# Antibody substitutions against a Knr4/Smi1-like protein

The target is a Knr4/Smi1-like domain-containing protein from Bacillota.

Target sequence (residues named without a prefix): MSFNLMSLQAMEKSKGYFQNRNALLTEFPEYFTDEDIEEMKDERIKPYLFNKKWIPFAEYCDSCFLMLDFDPAKEGKEGQIICYIHDPDEVIYAAESLTKLIEGIMEEIE

Starting Fv (heavy chain H: and light chain L:, each numbered sequentially): VH: EVQLQQSGAELVKPGASVKLSCTASGFDIYDAYIHWVKQRPEQGLEWIGRIVAALGSIKYDPKFQGKATITADTSSNSAYLQLSSLTSEDTAVYYCSRKIGFEGLPYWGQGTLVTVSA VL: DIQMTQSPSSLSASLGGKVTITCKASQDVLLDLAWYQHKPGKGPRLLIHYASSLAPGIPSRFSGSGSGRDYSFSISNLEPEDIATYYCLQGIRGLTFGGGTKLEIK

Structure prediction before any mutation:
């Protein structure tokens, strides 16, 4: 799957979606059951849907975002790469760093 | 230039199935979120589900589980909605639409009327 | 499931006037709230996305506001072309439309 790096202007726009507030998954019990939250759990990613310290830098598939995560959970690393997916909205782990993401892409290309 | 062209109206009998098409132009359906929406006569809009071919992901509103089947064919740049075991409750206009993340549903097909009549 | 309560269900107003429609969500929809215009025989038309942002090509006499669970949509300087049904939509997890508001111009 290919992605497109954002311009600075596109990054400012996309970052705006996350700047309104930090939003925990547990705040939305009508969306996310306890089972949904358990299935989504990743010890590297804090259980937010929106976090002000998530910085989009690339996009694919109708504004799915690759983001730098500057507020990781205990098992994660600052600057790790996470991915925002829509409908249902969720956040998943992609790589421990931009360097590792690029290395993984190069291995797929051969 | 982005357009969604839907197939023509259908008149079908109860108990049958129907398959509606939605053909994209100006973009590759493989990389798009394509949603299906139902509007019954003199009633509002209901979400049926969506497909994203690039993610291999299909999701349905629980009310349409078992009723609706959403597929896509990237070679024809088309998405499909199949409705099974048709009843009078399925008489409606069905829309396909492309959703852009947080920017809503800016692109809609013209709609396909399905009439279920004995 | 998210419930979207749209009010009023119908509205009548004069040309050049202003109307306001509201939607209340059963839970915070995080500004992921859009407004659509729907006319018979056509697909819906996006007017406002992300609570308050105008869609491309939409005149500024259309506006949206709100946060959390409570959202408003207004049309000022009403024109004959504004006769339509209007819907709100939440898009956070699945899509839920409001019940719609039919606008008539007297």
């Amino acid at each position: 799957m290919s992605f497109n790096l954002m311009s600075l202007q596109a990054m400012e726009k996309s970052k705006g979606y996350f700047q309104n507030r930090n939003a925990l998954l547990t705040e939305f019990p009508e969306y996310f059951t306890d089972e949904d939250i358990e299935e989504m759990k990743d010890e590297r990613i804090k259980p937010y849907l929106f976090n002000k310290k998530w910085i989009p830098f690339a996009e694919y598939c109708d504004s799915c975002f690759l983001m730098l995560d500057f507020d990781p959970a205990k098992e994660g690393k600052e600057g790790q790469i996470i991915c925002y997916i829509h409908d249902p909205d969720e956040v998943i782990y992609a790589a421990e760093s931009l360097t590792k993401l690029i290395e993984g892409i190069m291995e797929e290309i051969e | 230039e982005v357009q969604l062209q839907q197939s023509g109206a259908e008149l079908v009998k109860p108990g049958a199935s129907v398959k509606l098409s939605c053909t994209a132009s100006g973009f590759d359906i493989y990389d798009a979120y394509i949603h299906w929406v139902k509007q019954r006569p003199e009633q509002g809009l209901e979400w049926i589900g969506r497909i994203v071919a690039a993610l291999g992901s299909i999701k349905y509103d629980p009310k349409f589980q078992g009723k609706a089947t959403i597929t896509a064919d990237t070679s024809s740049n088309s998405a499909y909605l199949q409705l099974s075991s048709l009843t009078s409750e399925d008489t409606a206009v069905y829309y396909c639409s492309r959703k852009i993340g947080f920017e809503g549903l800016p692109y809609w097909g013209q709609g396909t009327l399905v009439t279920v009549s004995a | 499931d998210i419930q979207m309560t749209q009010s009023p269900s119908s509205l009548s107003a004069s040309l050049g006037g202003k109307v306001t429609i509201t939607c209340k969500a059963s839970q915070d929809v995080l500004l992921d709230l859009a407004w659509y215009q729907h006319k018979p025989g056509k697909g819906p038309r996006l007017l406002i996305h992300y609570a308050s942002s105008l869609a491309p090509g939409i005149p500024s006499r259309f506006s949206g506001s709100g946060s959390g669970r409570d959202y408003s949509f207004s049309i000022s300087n009403l024109e004959p072309e504004d006769i339509a049904t209007y819907y709100c939509l939440q898009g956070i997890r699945g899509l839920t439309f409001g019940g719609g508001t039919k606008l008539e111009i007297k």

All structures and effects on binding here are computed predictions, presumably reasonable but not measured.

## The heavy-chain loops and CDR-L3

Q: Could H:aspartate 31 to leucine boost affinity for the target?

A: No, predicted binding stays level. The aspartate only grazes the target's Cys61 and Asp62, whereas leucine rests against Tyr60 and Cys61 and forms a backbone hydrogen bond with Asp62. Losses elsewhere, including the bond from H:His35 to Asp87, may offset this. The starting design stays.

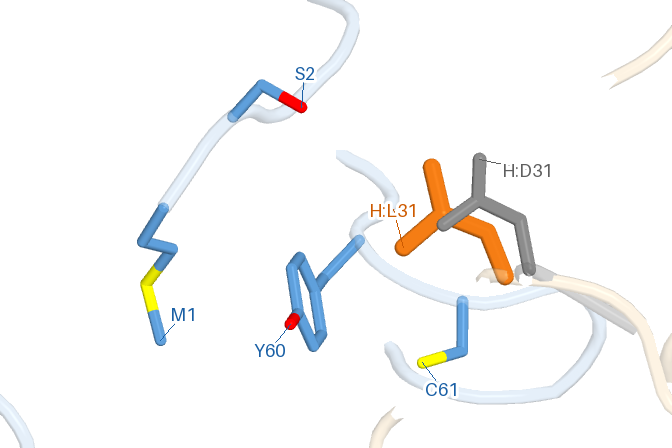
H:aspartate 31 to leucine, with the old side chain gray, the new one orange, and target residues including Tyr60 and Cys61 blue. Each close-up shows one of several predicted models, with close polar atoms joined by dashes; some don't hold up in repeat predictions, and the text doesn't count them.

Q: Are H:leucine 55 to isoleucine, H:isoleucine 100 to leucine and H:phenylalanine 102 to tyrosine together likely to strengthen binding?

A: No, they are predicted to weaken it greatly. Originally, H:Leu55 touches Ile85, H:Ile100 touches Asp62, and H:Phe102 nestles among Tyr17, Phe50, Phe65, Tyr84 and His86. That aromatic pocket may not accommodate an added hydroxyl, but the mutant cannot be placed reliably, and no single substitution can be blamed.

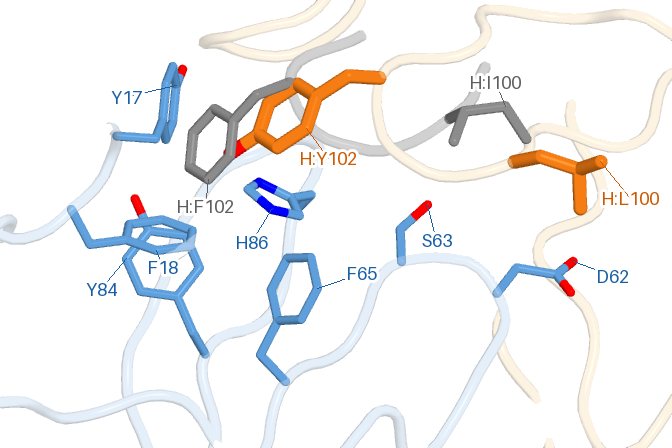
H:phenylalanine 102 to tyrosine and H:isoleucine 100 to leucine, with target Tyr17, Asp62, Phe65 and Tyr84.

Q: Do H:alanine 54 to tryptophan, H:arginine 98 to asparagine and L:isoleucine 92 to tyrosine make the association less stable?

A: Yes, the modelled association becomes much less stable. In the starting design, H:Ala54 brushes Cys61, H:Arg98 pairs with Asp62, and L:Ile92 lies against Tyr31 while bonding to the Asp89 backbone. Added bulk or the lost charge could be responsible, though the mutant's position is too uncertain to tell.

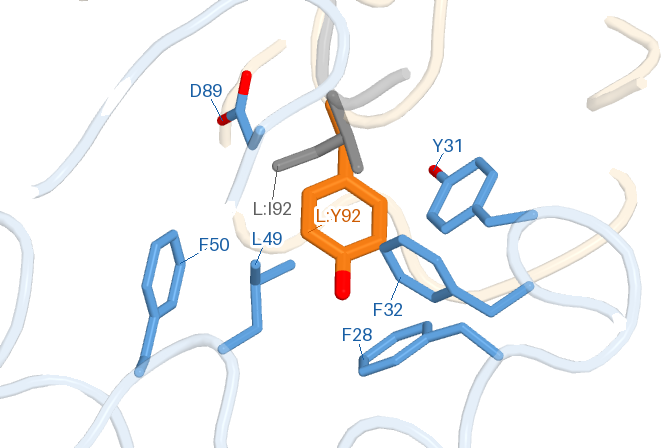
L:isoleucine 92 to tyrosine, overlaid on the earlier pose near target Phe28, Tyr31 and Asp89.

Q: Does H:tyrosine 33 to methionine hurt binding?

A: No, computed binding is essentially unchanged. Tyrosine contacts Asp62, Cys64 and His86 and hydrogen-bonds to the His86 backbone. Methionine keeps the backbone bond to Asp62 but leans on Ser63 instead. A new salt bridge from H:Arg50 to Glu90 may help compensate. The substitution is not kept.

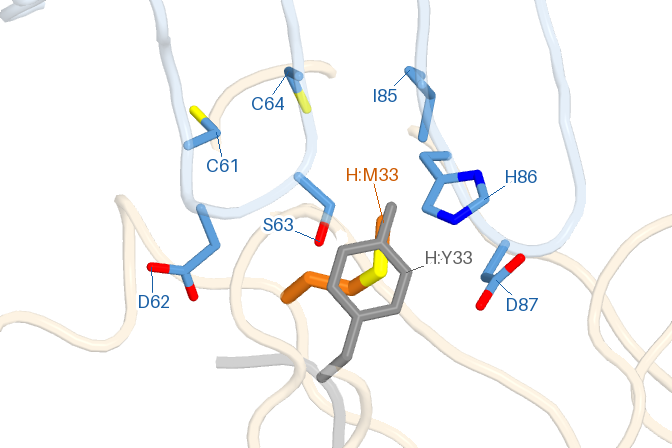
H:tyrosine 33 to methionine, with target Asp62, Ser63 and His86.

Q: True or false: the H:tyrosine 30 to histidine mutant and the best design so far bind about equally?

A: True, according to the prediction. Neither side chain makes a lasting contact with the target, which probably explains the indifference. The starting design remains the best so far.

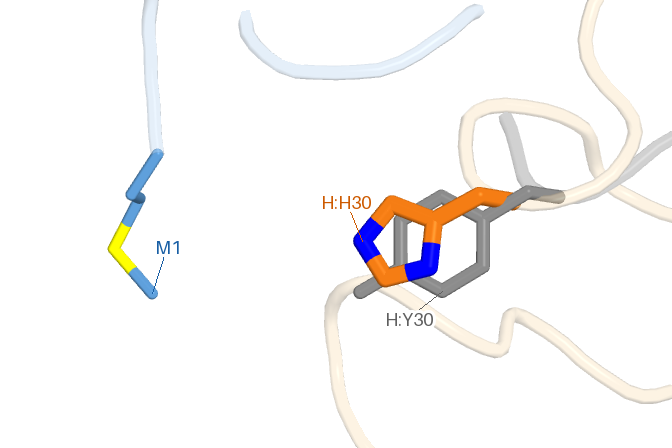
H:tyrosine 30 to histidine, with target Met1.

## CDR-L1, CDR-H1 and CDR-H3

Q: L:leucine 30 to tyrosine: good idea or bad idea for binding?

A: Bad idea; predicted binding drops. Leucine sits against Phe28 and Phe50, while tyrosine keeps Phe28 and trades Phe50 for polar Asn20. The salt bridge from L:Asp28 to Arg21 and the backbone bond from L:Ile92 to Asp89 also disappear, suggesting that the larger ring unsettles its neighbours.

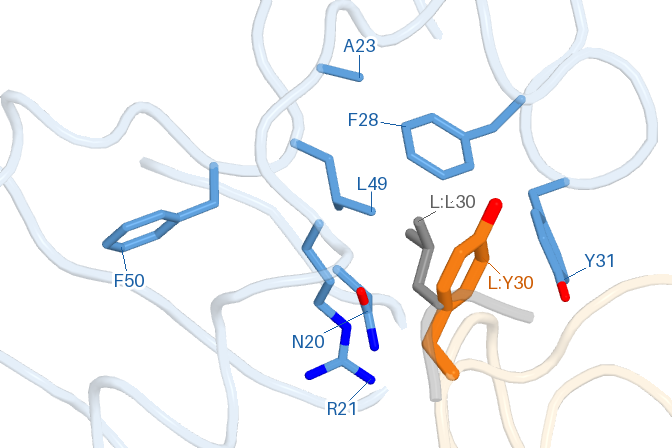
L:leucine 30 to tyrosine, with target Asn20, Phe28 and Phe50.

Q: Could H:aspartate 31 to leucine, H:tyrosine 33 to arginine and H:glycine 101 to isoleucine together boost affinity?

A: Yes, they are expected to boost it, and this mutant becomes the best design so far. H:Leu31 again covers Tyr60 and Cys61. H:Arg33 retains contact with Asp62 and His86 and adds hydrogen bonds to Ser63 and the Asp62 backbone, bringing positive charge to an acidic patch. Where glycine offers only a backbone bond to Asp62, H:Ile101 fills space against Asp62, Ser63, Cys64, Phe65 and His86. The leucine is neutral alone, so the others probably matter, but their shares cannot be separated.

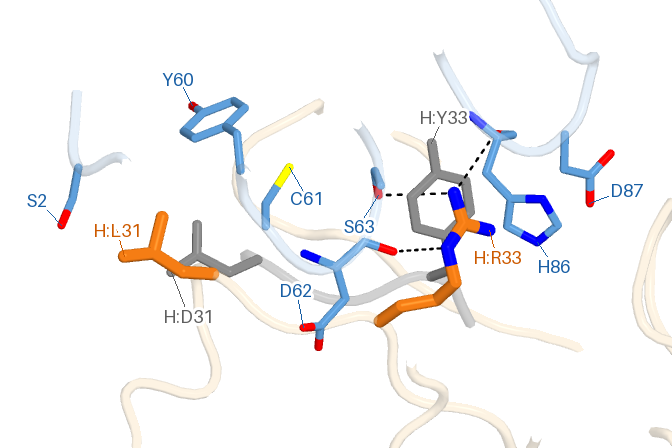
H:tyrosine 33 to arginine and H:aspartate 31 to leucine, with target Tyr60, Cys61, Asp62 and His86.

Q: Is H:glutamate 103 to proline likely to strengthen binding?

A: No, it is predicted to weaken it. Glutamate forms a salt bridge with Lys13 and a hydrogen bond with Tyr17, both in a helical part of the target. Proline can supply neither, makes no steady contact, and may also constrain CDR-H3.

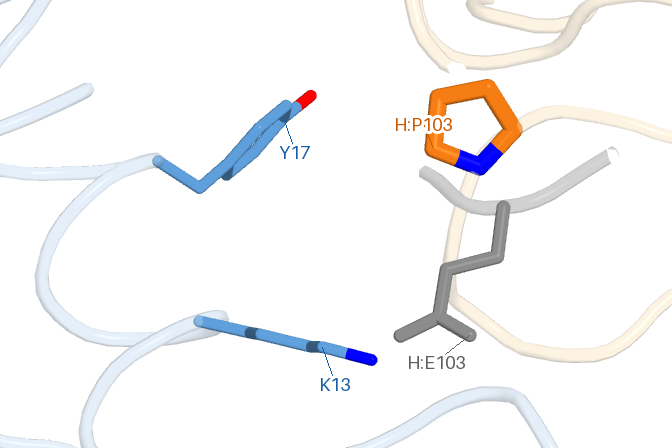
H:glutamate 103 to proline, with target Lys13 and Tyr17.

Q: Does L:leucine 31 to phenylalanine make the association less stable?

A: No, modelled stability is about the same. Leucine only skims Arg21, and phenylalanine only skims Asn20 and Arg21. The ring apparently finds little to bury itself against on this polar edge, and leucine stays.

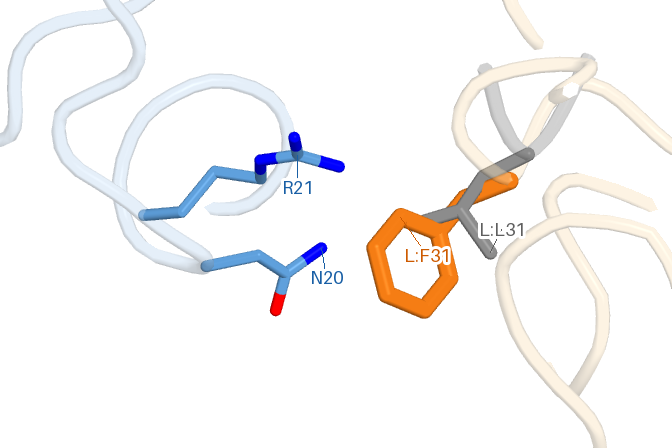
L:leucine 31 to phenylalanine, with target Asn20 and Arg21.

Q: Does L:leucine 30 to tyrosine, made on the best design so far, hurt binding?

A: No, it helps predicted binding and is carried forward. Here the leucine touches Phe28 and Tyr31, with no Phe50 contact to lose. Tyrosine extends along Phe28, Pro29 and Glu30 and hydrogen-bonds to the Glu30 backbone, while H:Arg33 gains a salt bridge with Asp87. Since the same substitution sets the starting design back, the heavy-chain changes probably alter how this loop meets the target.

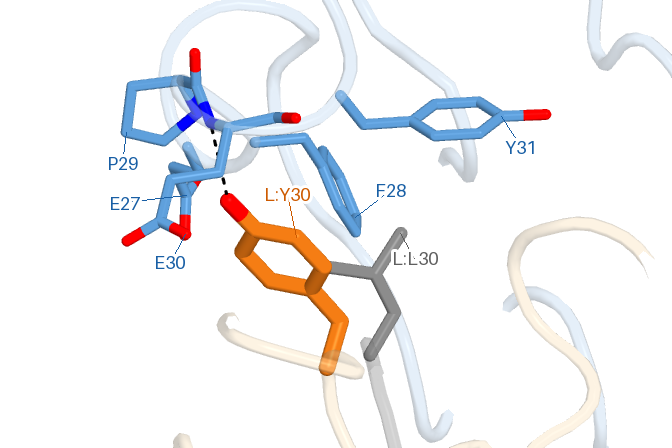
L:leucine 30 to tyrosine near target Phe28, Pro29 and Glu30, with the old binder overlaid on the new pose.

## Charged residues around the target's Asp62 and Asp87

Q: True or false: a mutant with H:arginine 33 to asparagine, H:arginine 50 to alanine and L:arginine 93 to leucine binds about as well as the best design so far?

A: False; it is computed to bind worse. Both heavy-chain arginines give up salt bridges with Asp87: asparagine still hydrogen-bonds there, but alanine makes no lasting contact. L:Leu93 loses arginine's bond to the Tyr31 backbone while gaining hydrophobic neighbours, including Phe28, Phe32 and Leu49. The binder also shifts, and H:Glu103 leaves Tyr17. Lost charge pairing is a plausible cause, although H:Lys99 picks up Asp87 and the substitutions are not tested separately.

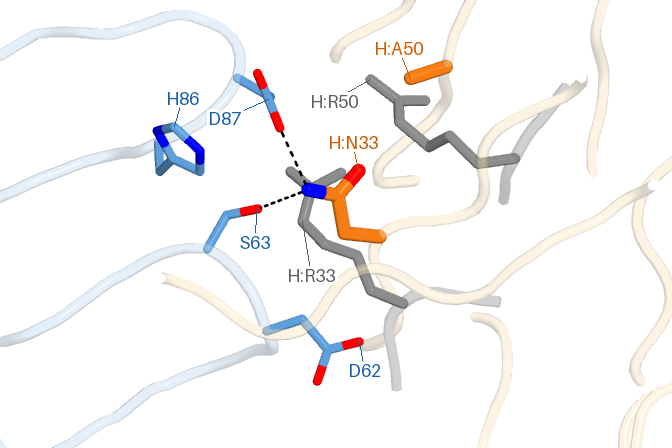
H:arginine 33 to asparagine and H:arginine 50 to alanine, with target Asp62, Ser63 and Asp87.

Q: H:arginine 33 to serine, H:arginine 98 to threonine and L:tyrosine 50 to serine: good idea or bad idea?

A: Bad idea; expected binding drops sharply. Beforehand, H:Arg33 pairs with Asp87, H:Arg98 pairs with Asp62, and L:Tyr50 rests on Arg21. Short, neutral replacements probably cannot preserve these interactions, but no dependable structure emerges to show which loss matters.

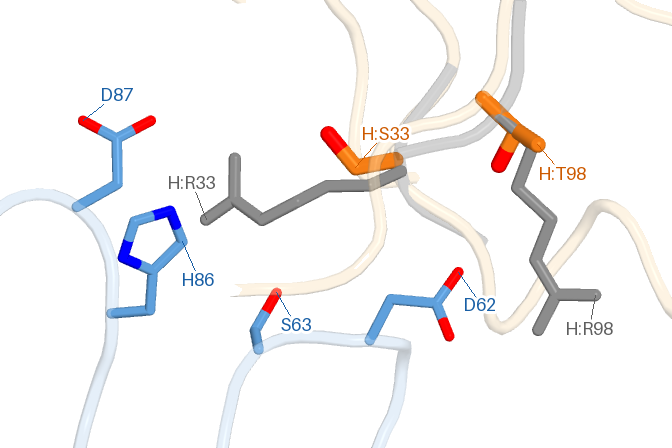
H:arginine 33 to serine and H:arginine 98 to threonine, overlaid on the earlier pose near target Asp62 and Asp87.

Q: Could H:lysine 99 to glutamate boost affinity?

A: Yes, predicted affinity rises, and the substitution is kept. Both residues hydrogen-bond to His86, whose ring can act as donor or acceptor. H:Ile101 gains a backbone bond to Asp62, while H:Arg33 loses its own and H:Arg98 loses its salt bridge. These contacts do not clearly explain the gain; glutamate may ease repulsion among the binder's nearby positive charges.

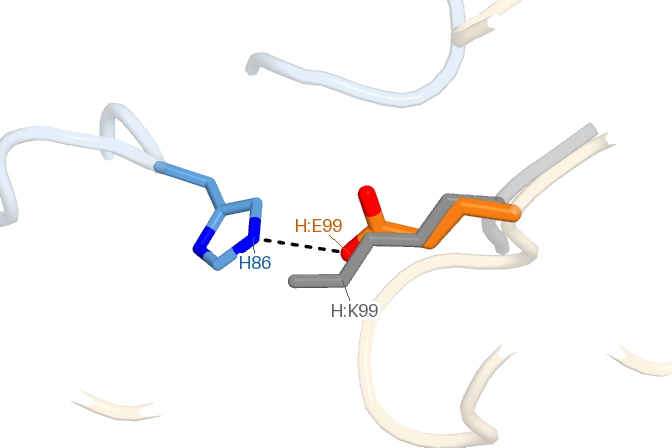
H:lysine 99 to glutamate, with target His86.

## The edge by the target's Tyr60 and Cys61

Q: Is H:tyrosine 30 to glutamate likely to strengthen binding?

A: No, it is predicted to be neutral. Like tyrosine and histidine at this position, glutamate never settles against the target, so its charge seems to matter little. Tyrosine stays.

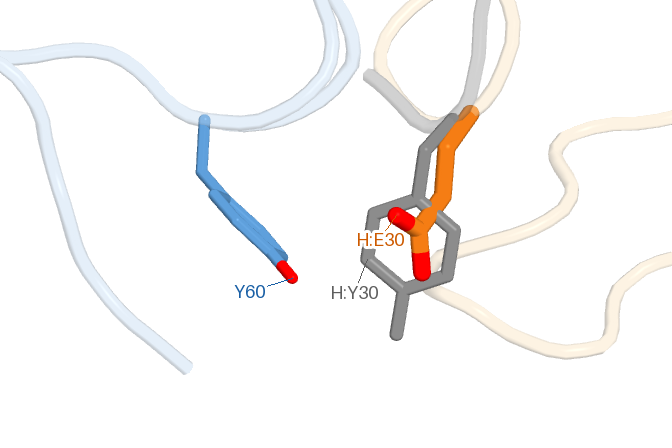
H:tyrosine 30 to glutamate, with target Tyr60.

Q: Does H:leucine 55 to arginine make the association less stable?

A: Yes, the computed association becomes less stable. Leucine covers Tyr60 and Cys61. Arginine keeps Cys61 and reaches the His86 backbone but leaves Tyr60, and H:Ile101 loses its backbone bond to Asp62. Even with the H:Arg98 salt bridge restored, the polar gains apparently do not repay these losses.

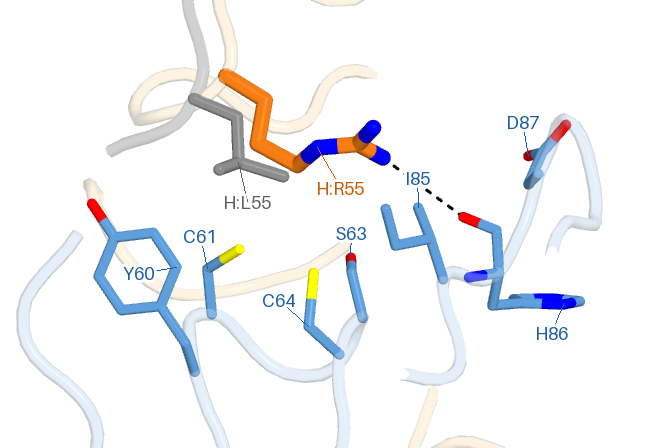
H:leucine 55 to arginine, with target Tyr60, Cys61 and His86.

## The whole interface

The best design overall carries H:aspartate 31 to leucine, H:tyrosine 33 to arginine, H:lysine 99 to glutamate, H:glycine 101 to isoleucine and L:leucine 30 to tyrosine. It is predicted to bind far better than the start, with a confidently modelled interface.

Final sequence: VH: EVQLQQSGAELVKPGASVKLSCTASGFDIYLARIHWVKQRPEQGLEWIGRIVAALGSIKYDPKFQGKATITADTSSNSAYLQLSSLTSEDTAVYYCSREIIFEGLPYWGQGTLVTVSA VL: DIQMTQSPSSLSASLGGKVTITCKASQDVYLDLAWYQHKPGKGPRLLIHYASSLAPGIPSRFSGSGSGRDYSFSISNLEPEDIATYYCLQGIRGLTFGGGTKLEIK

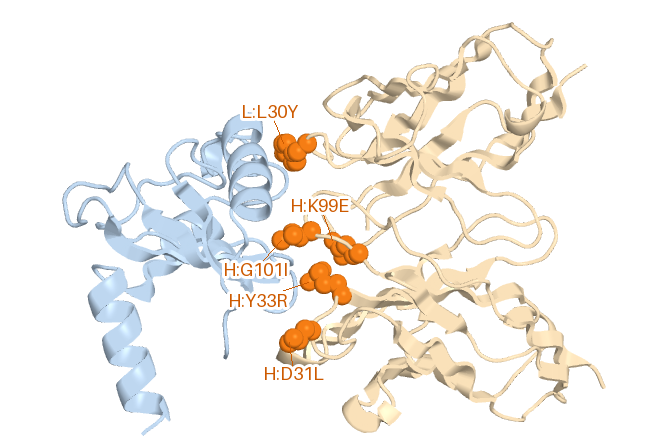
The final complex, with the target pale blue, the binder pale orange and the substituted side chains as orange spheres.

The predictions favor a charged centre flanked by hydrophobic packing. Positive H:Arg33, H:Arg50 and H:Lys59 pair with the target's Asp87, while H:Glu99 bonds to His86. H:Phe102 occupies the aromatic pocket, H:Ile101 fills space by Phe65 and His86, and nonpolar H:Leu31, H:Ala54 and H:Leu55 cover Tyr60 and Cys61. Acidic H:Glu103 holds Lys13 and Tyr17. On the light chain, L:Ile92 and L:Arg93 meet Tyr31, and L:Tyr30 lines the target's Phe28 to Glu30 loop, though it helps only after the heavy chain has changed.

The predictions disfavor proline in place of H:Glu103 and combinations that strip several interface arginines. Positive charge does not suit every site, however: leucine beats arginine at H:55, and glutamate beats lysine at H:99. Changing H:Phe102 or enlarging H:Ala54 or L:Ile92 calls for caution, although the evidence comes only from combined substitutions. The substitutions tried at H:Tyr30 and L:Leu31, which hardly engage the target, offer little.